Target, an NadR/Ttd14 AAA domain-containing protein from Psathyrellaceae: MKKAIYIVGPSSTGKTTLCDALAERLGLESAAYVKEVARRIMRQKGYSRDTISNLQMQSDIMEAHLEEEERASESSNIVVCDRSAIDPIVYAILTSTSADEALARKEKLVGKEAFQVALARYRDAESIIVLLAPVKDWVVDDGIRSMEQQEECMGVFQRLLEDLGIPYHILGSDRRSLFDRVISVMGFGRL

Starting design, a 64-residue minibinder: QSIPLPKTKEEAEKYEEDAKSFFTRMRAFYSELFGDPSKEEFEKFLREYAKKKGLEDFLKAALK

Computed backbone of the complex, before any changes:
Amino acid sequence: MKKAIYIVGPSSTGKTTLCDALAERLGLESAAYVKEVARRIMRQKGYSRDTISNLQMQSDIMEAHLEEEERASESSNIVVCDRSAIDPIVYAILTSTSADEALARKEKLVGKEAFQVALARYRDAESIIVLLAPVKDWVVDDGIRSMEQQEECMGVFQRLLEDLGIPYHILGSDRRSLFDRVISVMGFGRL
Amino acid sequence: QSIPLPKTKEEAEKYEEDAKSFFTRMRAFYSELFGDPSKEEFEKFLREYAKKKGLEDFLKAALK
Repeated sequence: MKKAIYIVGPSSTGKTTLCDALAERLGLESAAYVKEVARRIMRQKGYSRDTISNLQMQSDIMEAHLEEEERASESSNIVVCDRSAIDPIVYAILTSTSADEALARKEKLVGKEAFQVALARYRDAESIIVLLAPVKDWVVDDGIRSMEQQEECMGVFQRLLEDLGIPYHILGSDRRSLFDRVISVMGFGRL
Repeated sequence: QSIPLPKTKEEAEKYEEDAKSFFTRMRAFYSELFGDPSKEEFEKFLREYAKKKGLEDFLKAALK
């Protein structure tokens, strides 16, 4: 299998900054760097803030991300992904109004044939899943946004990865500098 | 999708807890796709979203 690095985690954890630095350090061409899939699909399909809880939106984002992963791995021996096919499942869970709805949504997305194929890839040792933990100093608490929301999102990512048997690394607040983060990810990937 | 109003004190406490959890999770997801909004932008979004989805009582419970 070709080596693929997936950077996942809550908002405000520096995912895009880390992915950009990894792509630069590894000398990746744009075709080997998967990013902005959700934004593109939302624009193409007419999704917006008004569809935030729409399960079909998450299904479409998942399918598009997986297509981009396959295309990237055809053009390069190393791929870096900002987010993954795990992210839409987390978002479907987060936007559920009940535990029963969350479970039904999770089962529907996990059960997709395209995801089941990808699940085997995500479990493989050449897939390096890096989960970025919240950093307190980077979260501005304004009564709506808080460390608690970031930790809840982190918990959903961890529980889902564990339930699916996907190996992952946590990159915590003890690795704050961009340089240290890049070196850590390079080490996880034996690069 | 309709969320039934509580009939007992115990149901009301759970309803409030569920409402706070839901809108906290909604905030986390919003930030993932649309960037971090200001407090005013997100509150406006929540009121409009709740109105469209018939969740006004649920949102009110979350804001207590």

The site combines a largely nonpolar surface (target M42, I52, Y91, L94 and T95) with polar loops around target S11, R49 and T97 and a helix carrying target R145, Q149 and E152. The binder lays its first helix across it, supported by the second. All structures and binding outcomes here are computed predictions, not measurements. Each candidate makes one or two swaps in the template, the best design so far. Residues belong to the binder unless marked as the target's.

E32G removes a first-helix glutamate that forms salt bridges with target K15 and R83, rests against target Y91 and hydrogen-bonds to the backbone of target S11. In the prediction, the variant seems to bind less strongly than the template. No reliable pose emerges, which suggests that this particular template depends on the glutamate's contacts or its support of the helix.

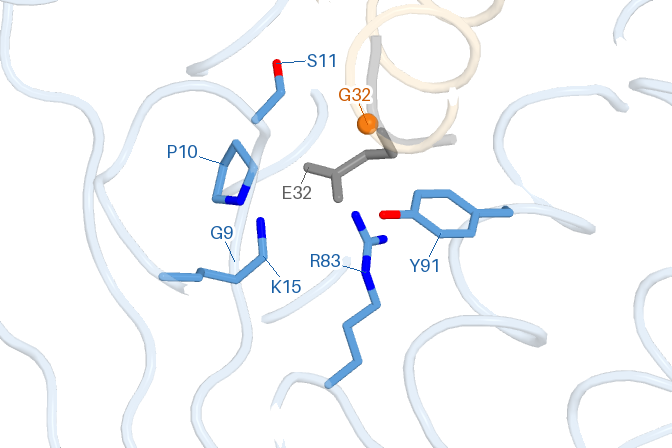
E32G beside target S11, K15, R83 and Y91, with the old side chain gray, the new residue orange and target residues blue. In every panel, a dashed line is a polar contact in that particular model; the text counts only contacts that most of the models share.

F34Q and Y49V replace two aromatics. F34, in the first helix, lies against target M42, S48 and R49, while Y49, in the second, touches target I52 and hydrogen-bonds to target S53. The modelled variant performs worse than the template. Its placement is uncertain, but losing ring surface at either position could loosen the packing.

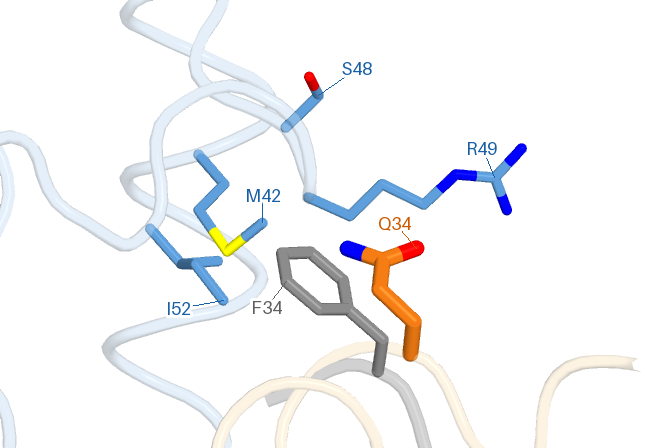
F34Q with target M42, S48, R49 and I52.

F22W enlarges a first-helix ring that sits on target T95, S96 and T97. With this swap, the predicted complex is much tighter, and the candidate becomes the template. W22 keeps only the contact with target T97, while L33 shifts from target M42 to target Y91. The indole may seat the helix better, though the contacts do not explain so large a gain.

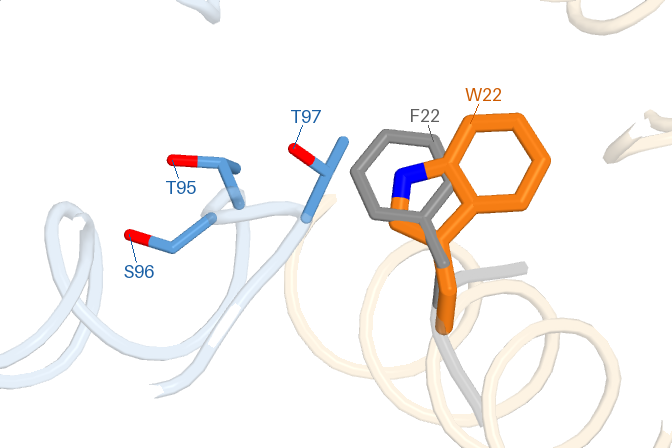
F22W with target T95, S96 and T97.

A28L lengthens a small first-helix side chain facing target Q149. Given this swap, the variant is expected to fall far short of the template. Leucine reaches target Q149 and Q150, but R27 loses its packing against target Q149, F29 leaves target L94, and E32 loses a backbone hydrogen bond to target R83. The added bulk probably pushes the helix out of position.

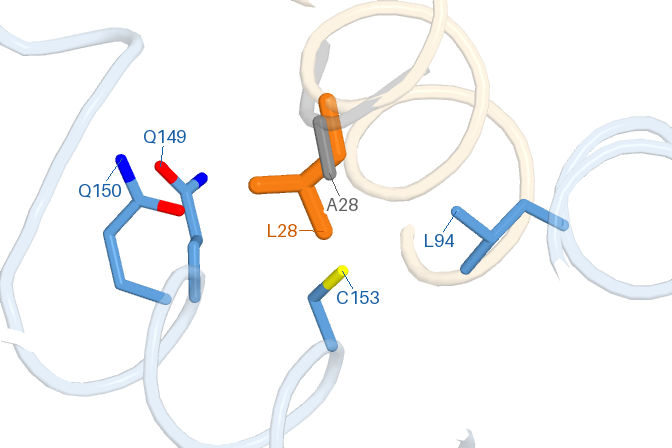
A28L with target L94, Q149, Q150 and C153.

Y30Q and K52R alter contacts with one target loop. Y30, in the first helix, leans on and hydrogen-bonds to target R49, and K52, in the second, pairs with target D50. The variant seems, as modelled, to bind far less strongly than the template, and it finds no dependable pose. Since arginine retains the charge, the missing ring is the likelier cause, but neither swap is tested alone.

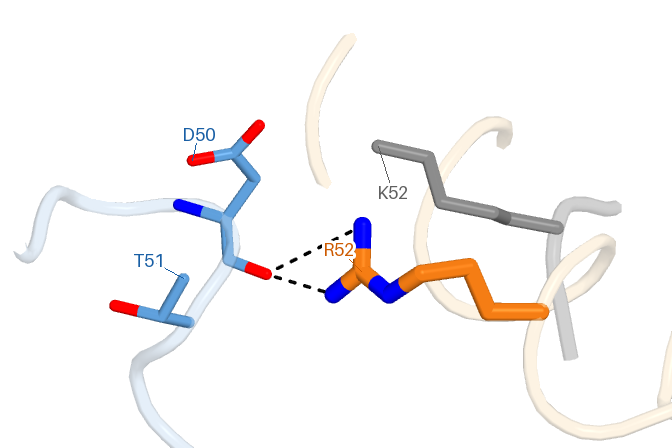
K52R with target D50 and T51.

I3T changes an N-terminal loop residue touching target T97, and M26R changes a first-helix residue lying against target I52 and T95. This candidate is predicted to perform far worse than the template. Its contacts cannot be assigned with confidence. Placing a charge beside nonpolar target I52 is plausibly costly, and I3T may contribute.

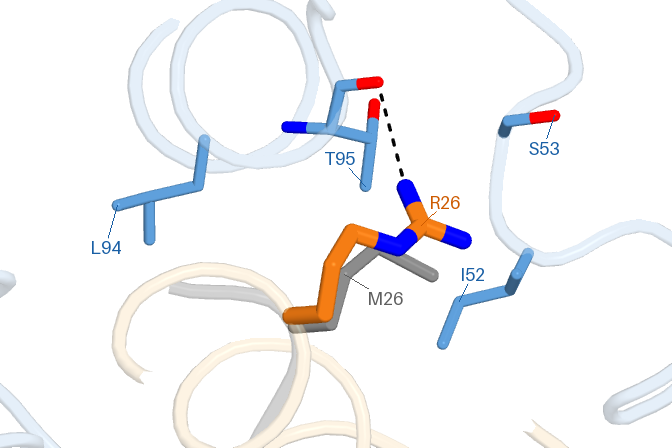
M26R with target I52, S53, L94 and T95.

R27I and Y30W both fall in the first helix. R27 packs against and hydrogen-bonds to target I144 and Q149, and Y30 does likewise with target R49. When both swaps are introduced, the computed complex is much weaker. The new side chains touch the same partners without the hydrogen bonds, suggesting that packing alone is insufficient at one or both positions.

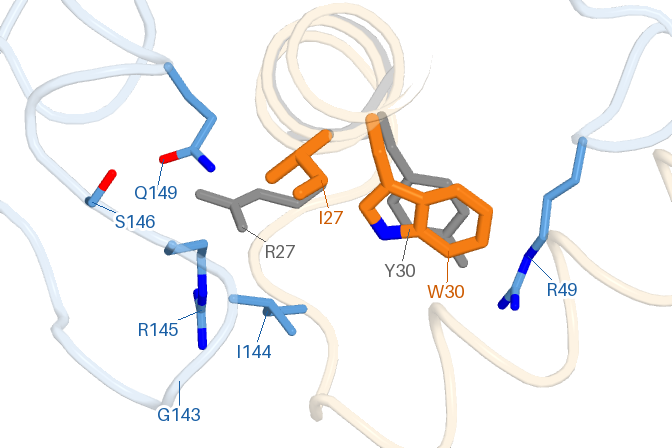
R27I and Y30W with target R49, I144, R145 and Q149.

F58Y adds a hydroxyl to a third-helix ring that only grazes target T97. The variant is expected to roughly equal the template, which is retained. Tyrosine remains just as peripheral, probably leaving its hydroxyl little to do, and I3 loses contact with target T97 at no evident cost.

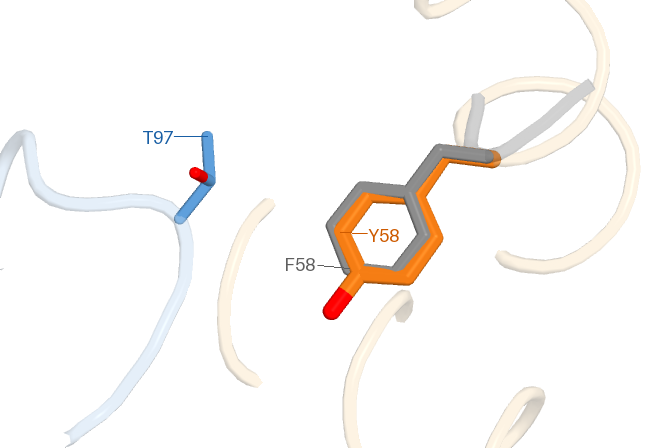
F58Y with target T97.

I3T returns alongside R25S. I3 touches target T97, while R25, in the first helix, lies against target L94 and E152 and hydrogen-bonds to the backbone of target L94 and S96. The prediction suggests far weaker binding than the template's, with no trustworthy pose. Serine is probably too short to stand in for arginine, although the effect of I3T is again not separated.

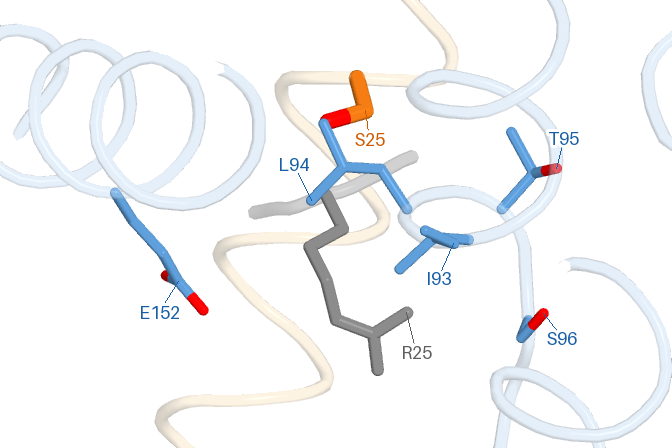
R25S with target L94, S96 and E152.

S38E puts a charge in the loop between the first two helices, where serine just brushes target I144. The modelled variant performs on par with the template and is not carried forward. E38 finds no lasting partner and probably faces solvent. E32 comes near the like-charged target D87 without an apparent penalty.

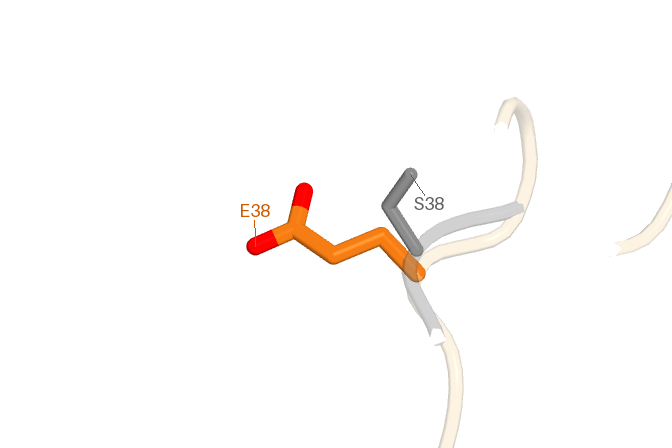
S38E, with no target residue close enough to draw.

S21L is combined with E32G in the first helix. S21 scarcely reaches target E152, whereas E32 has its salt bridges to target K15 and R83 and contacts with target P10, S11 and Y91. With both swaps, the predicted complex is much tighter, and this becomes the template. L21 and T24 now pack against target E152, and G32 keeps a backbone hydrogen bond to target R83, while R25 loses its bonds to the target backbone. Since E32G alone hurts the starting design, the leucine's packing may drive the gain. However, W22 is also present now, and S21L is never tried alone.

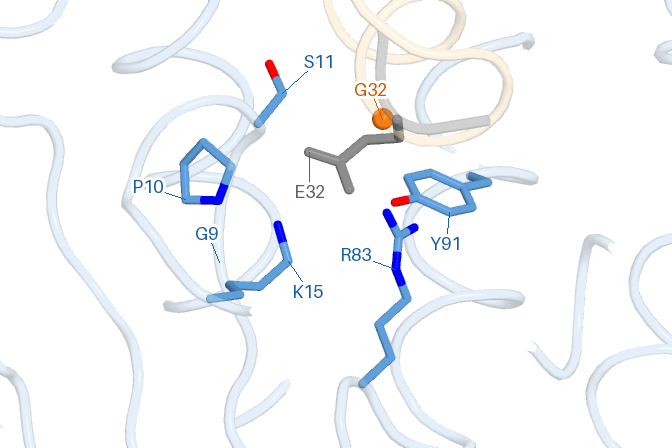
E32G with target P10, S11, K15, R83 and Y91.

F29A removes a first-helix ring set among target I52, Y91, L94 and T95, while F45W enlarges a second-helix ring on target R49 and I52. Given these swaps, the variant is expected to surpass the template, and it takes over that role. A29 still touches target I52 and L94, and W45 keeps the old ring's partners. R27 gains a salt bridge to target D142, and Y49 a hydrogen bond to target S53. Redistributing the bulk may let both helices settle more favorably.

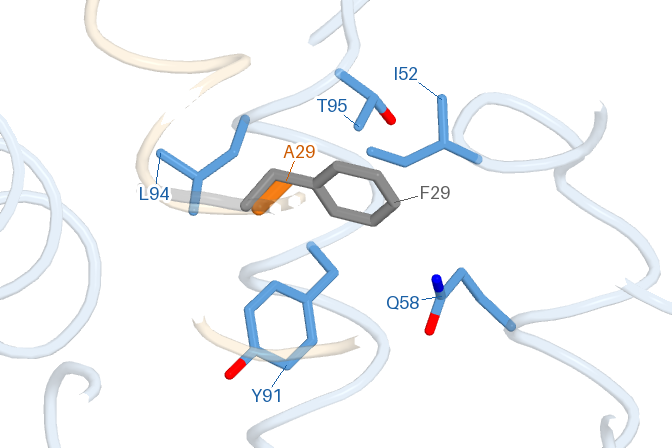
F29A with target I52, Y91, L94 and T95.

R25W and K39W replace two positive residues. R25 touches target L94 and forms a salt bridge with target E152, and K39, in the second helix, meets target D142 and the like-charged target R145. The modelled variant seems to bind about as strongly as the template, so neither swap is kept. W25 hydrogen-bonds to target E152 and extends its packing to target I93 and A102. That, or relief of repulsion at position 39, may offset the lost salt bridge.

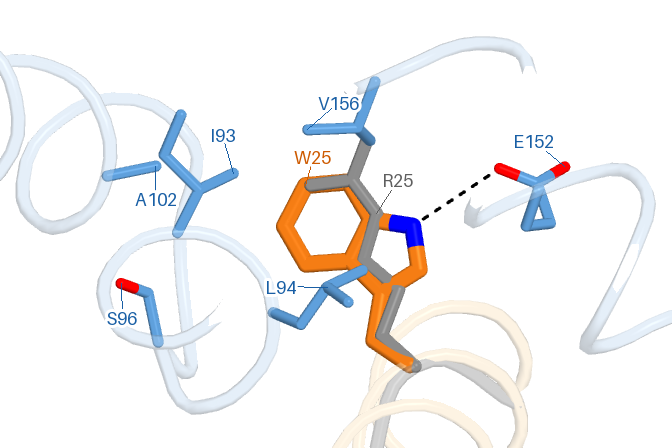
R25W with target I93, L94, A102 and E152.

W22Y and R25Y put tyrosines where W22 meets target T97 and R25 meets target L94 and E152. The candidate is predicted to perform worse than the template. Both tyrosines keep those neighbors, but the salt bridge disappears and F58 leaves target T97. The smaller ring at 22 or the missing polar link at 25 could be responsible.

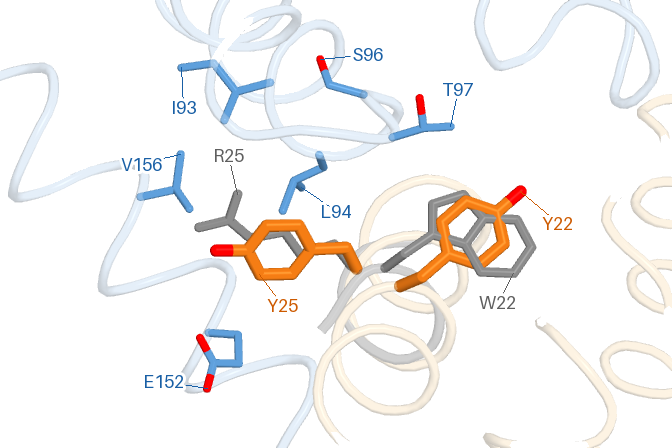
R25Y and W22Y with target L94, T97 and E152.

R25P replaces the same partner of target E152, and Y49H changes the ring that contacts target I52 and S53. When the pair is introduced, the computed complex is much weaker. P25 still packs but has no salt bridge, H49 hardly reaches the target, and I3, L21 and W22 lose contacts. Proline lacks a backbone NH and likely distorts the first helix, while the shorter histidine may add to the loss.

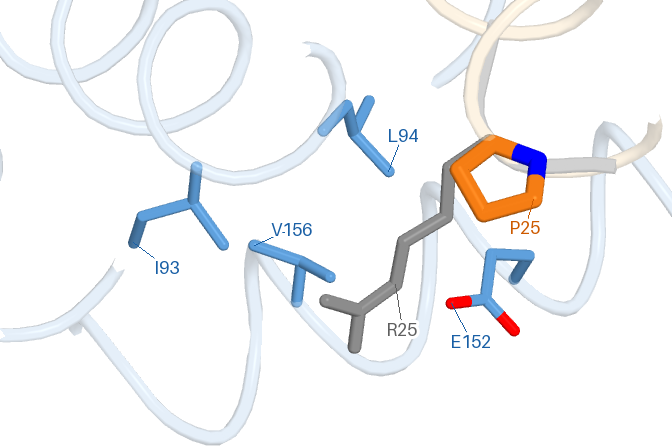
R25P with target I93, L94, E152 and V156.

R25I comes with D36H. R25 pairs with target E152, and D36, in the loop after the first helix, hydrogen-bonds to target S11 and S12. The variant is expected to fall far short of the template. No convincing pose is found, perhaps because polar anchors are removed from two separate parts of the interface.

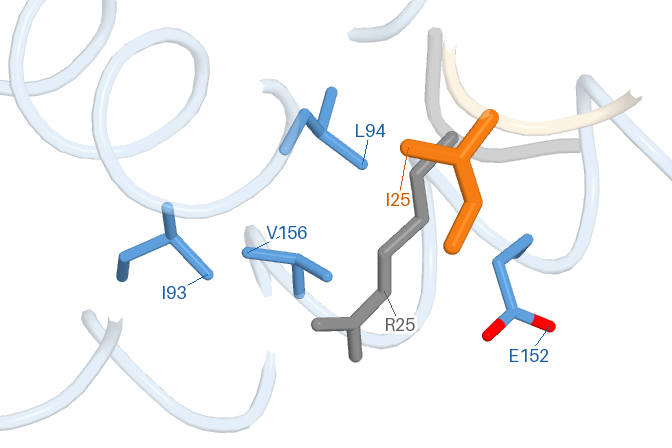
R25I with target I93, L94, E152 and V156.

T24K changes a first-helix residue against target E148, Q149 and E152, and W45F restores the smaller ring on target R49 and I52. Predicted binding seems about as strong as the template's, and the template stays. Both new residues keep those partners, and lysine forms no salt bridge despite the nearby glutamates. Both positions appear tolerant of these swaps, unless opposing effects cancel.

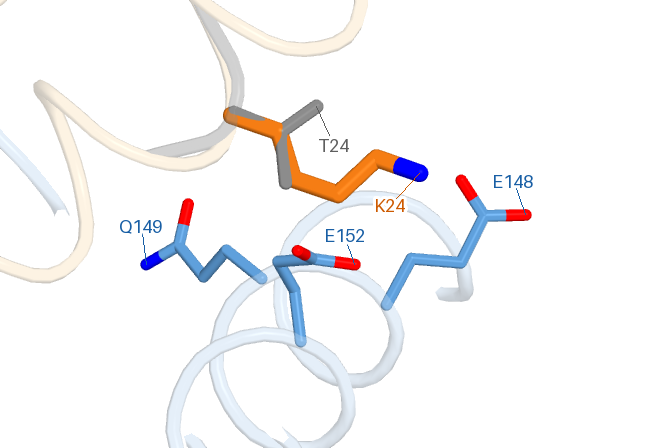
T24K with target E148, Q149 and E152.

A29F restores a ring where alanine touches target I52 and L94, and W45Y changes the ring on target R49 and I52. The modelled variant performs worse than the template. F29 regains target Y91 and T95, and Y45 hydrogen-bonds to the backbone of target R49 but leaves target I52. Y49 also loses its bond to target S53. As phenylalanine seems acceptable at 45, bulk at 29 is a plausible cause, though Y45 cannot be excluded.

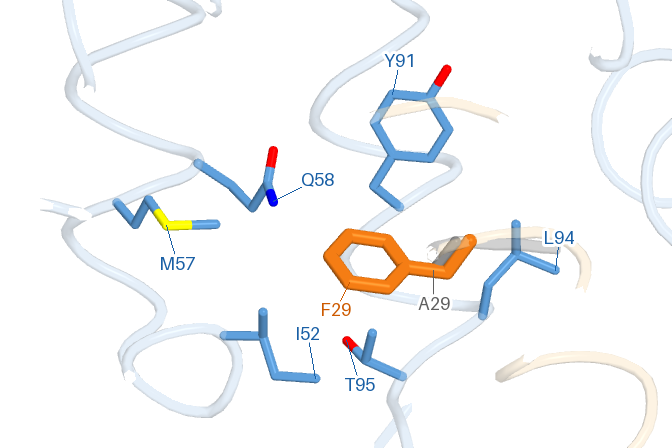
A29F with target I52, Y91, L94 and T95.

The best design carries S21L, F22W, F29A, E32G and F45W, and is predicted to bind far better than the start, with a confidently modelled interface: QSIPLPKTKEEAEKYEEDAKLWFTRMRAAYSGLFGDPSKEEFEKWLREYAKKKGLEDFLKAALK

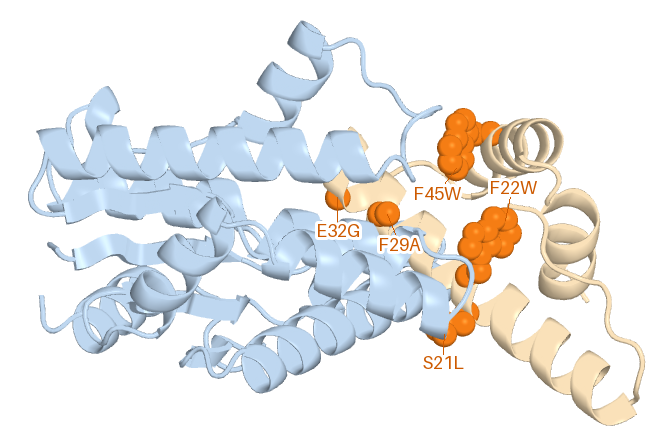
The whole final complex, with the target pale blue, the binder pale orange and side chains that differ from the start as orange spheres.

The predictions favor an unbroken first helix with large side chains near one end and small ones farther along. Tryptophan at 22, beside target T97, is the only gain traced to a single swap. Leucine at 21, against target E152, is favored together with glycine at 32, and alanine at 29 together with tryptophan at 45. Position 28 does best staying small. Position 25 appears to need a long side chain with a polar link to target E152, supplied by arginine or, alongside K39W, by tryptophan.

On the evidence of paired swaps, the predictions also favor keeping aromatic Y30, F34 and Y49 around target R49 and I52, nonpolar M26 by target T95, R27 near target D142 and Q149, and D36 bonded to target S11 and S12. The peripheral swaps at 38 and 58 offer little. The changes to avoid are added bulk at 28, charge at 26, proline within the first helix, and swaps that give up aromatic packing or hydrogen bonds without compensation elsewhere.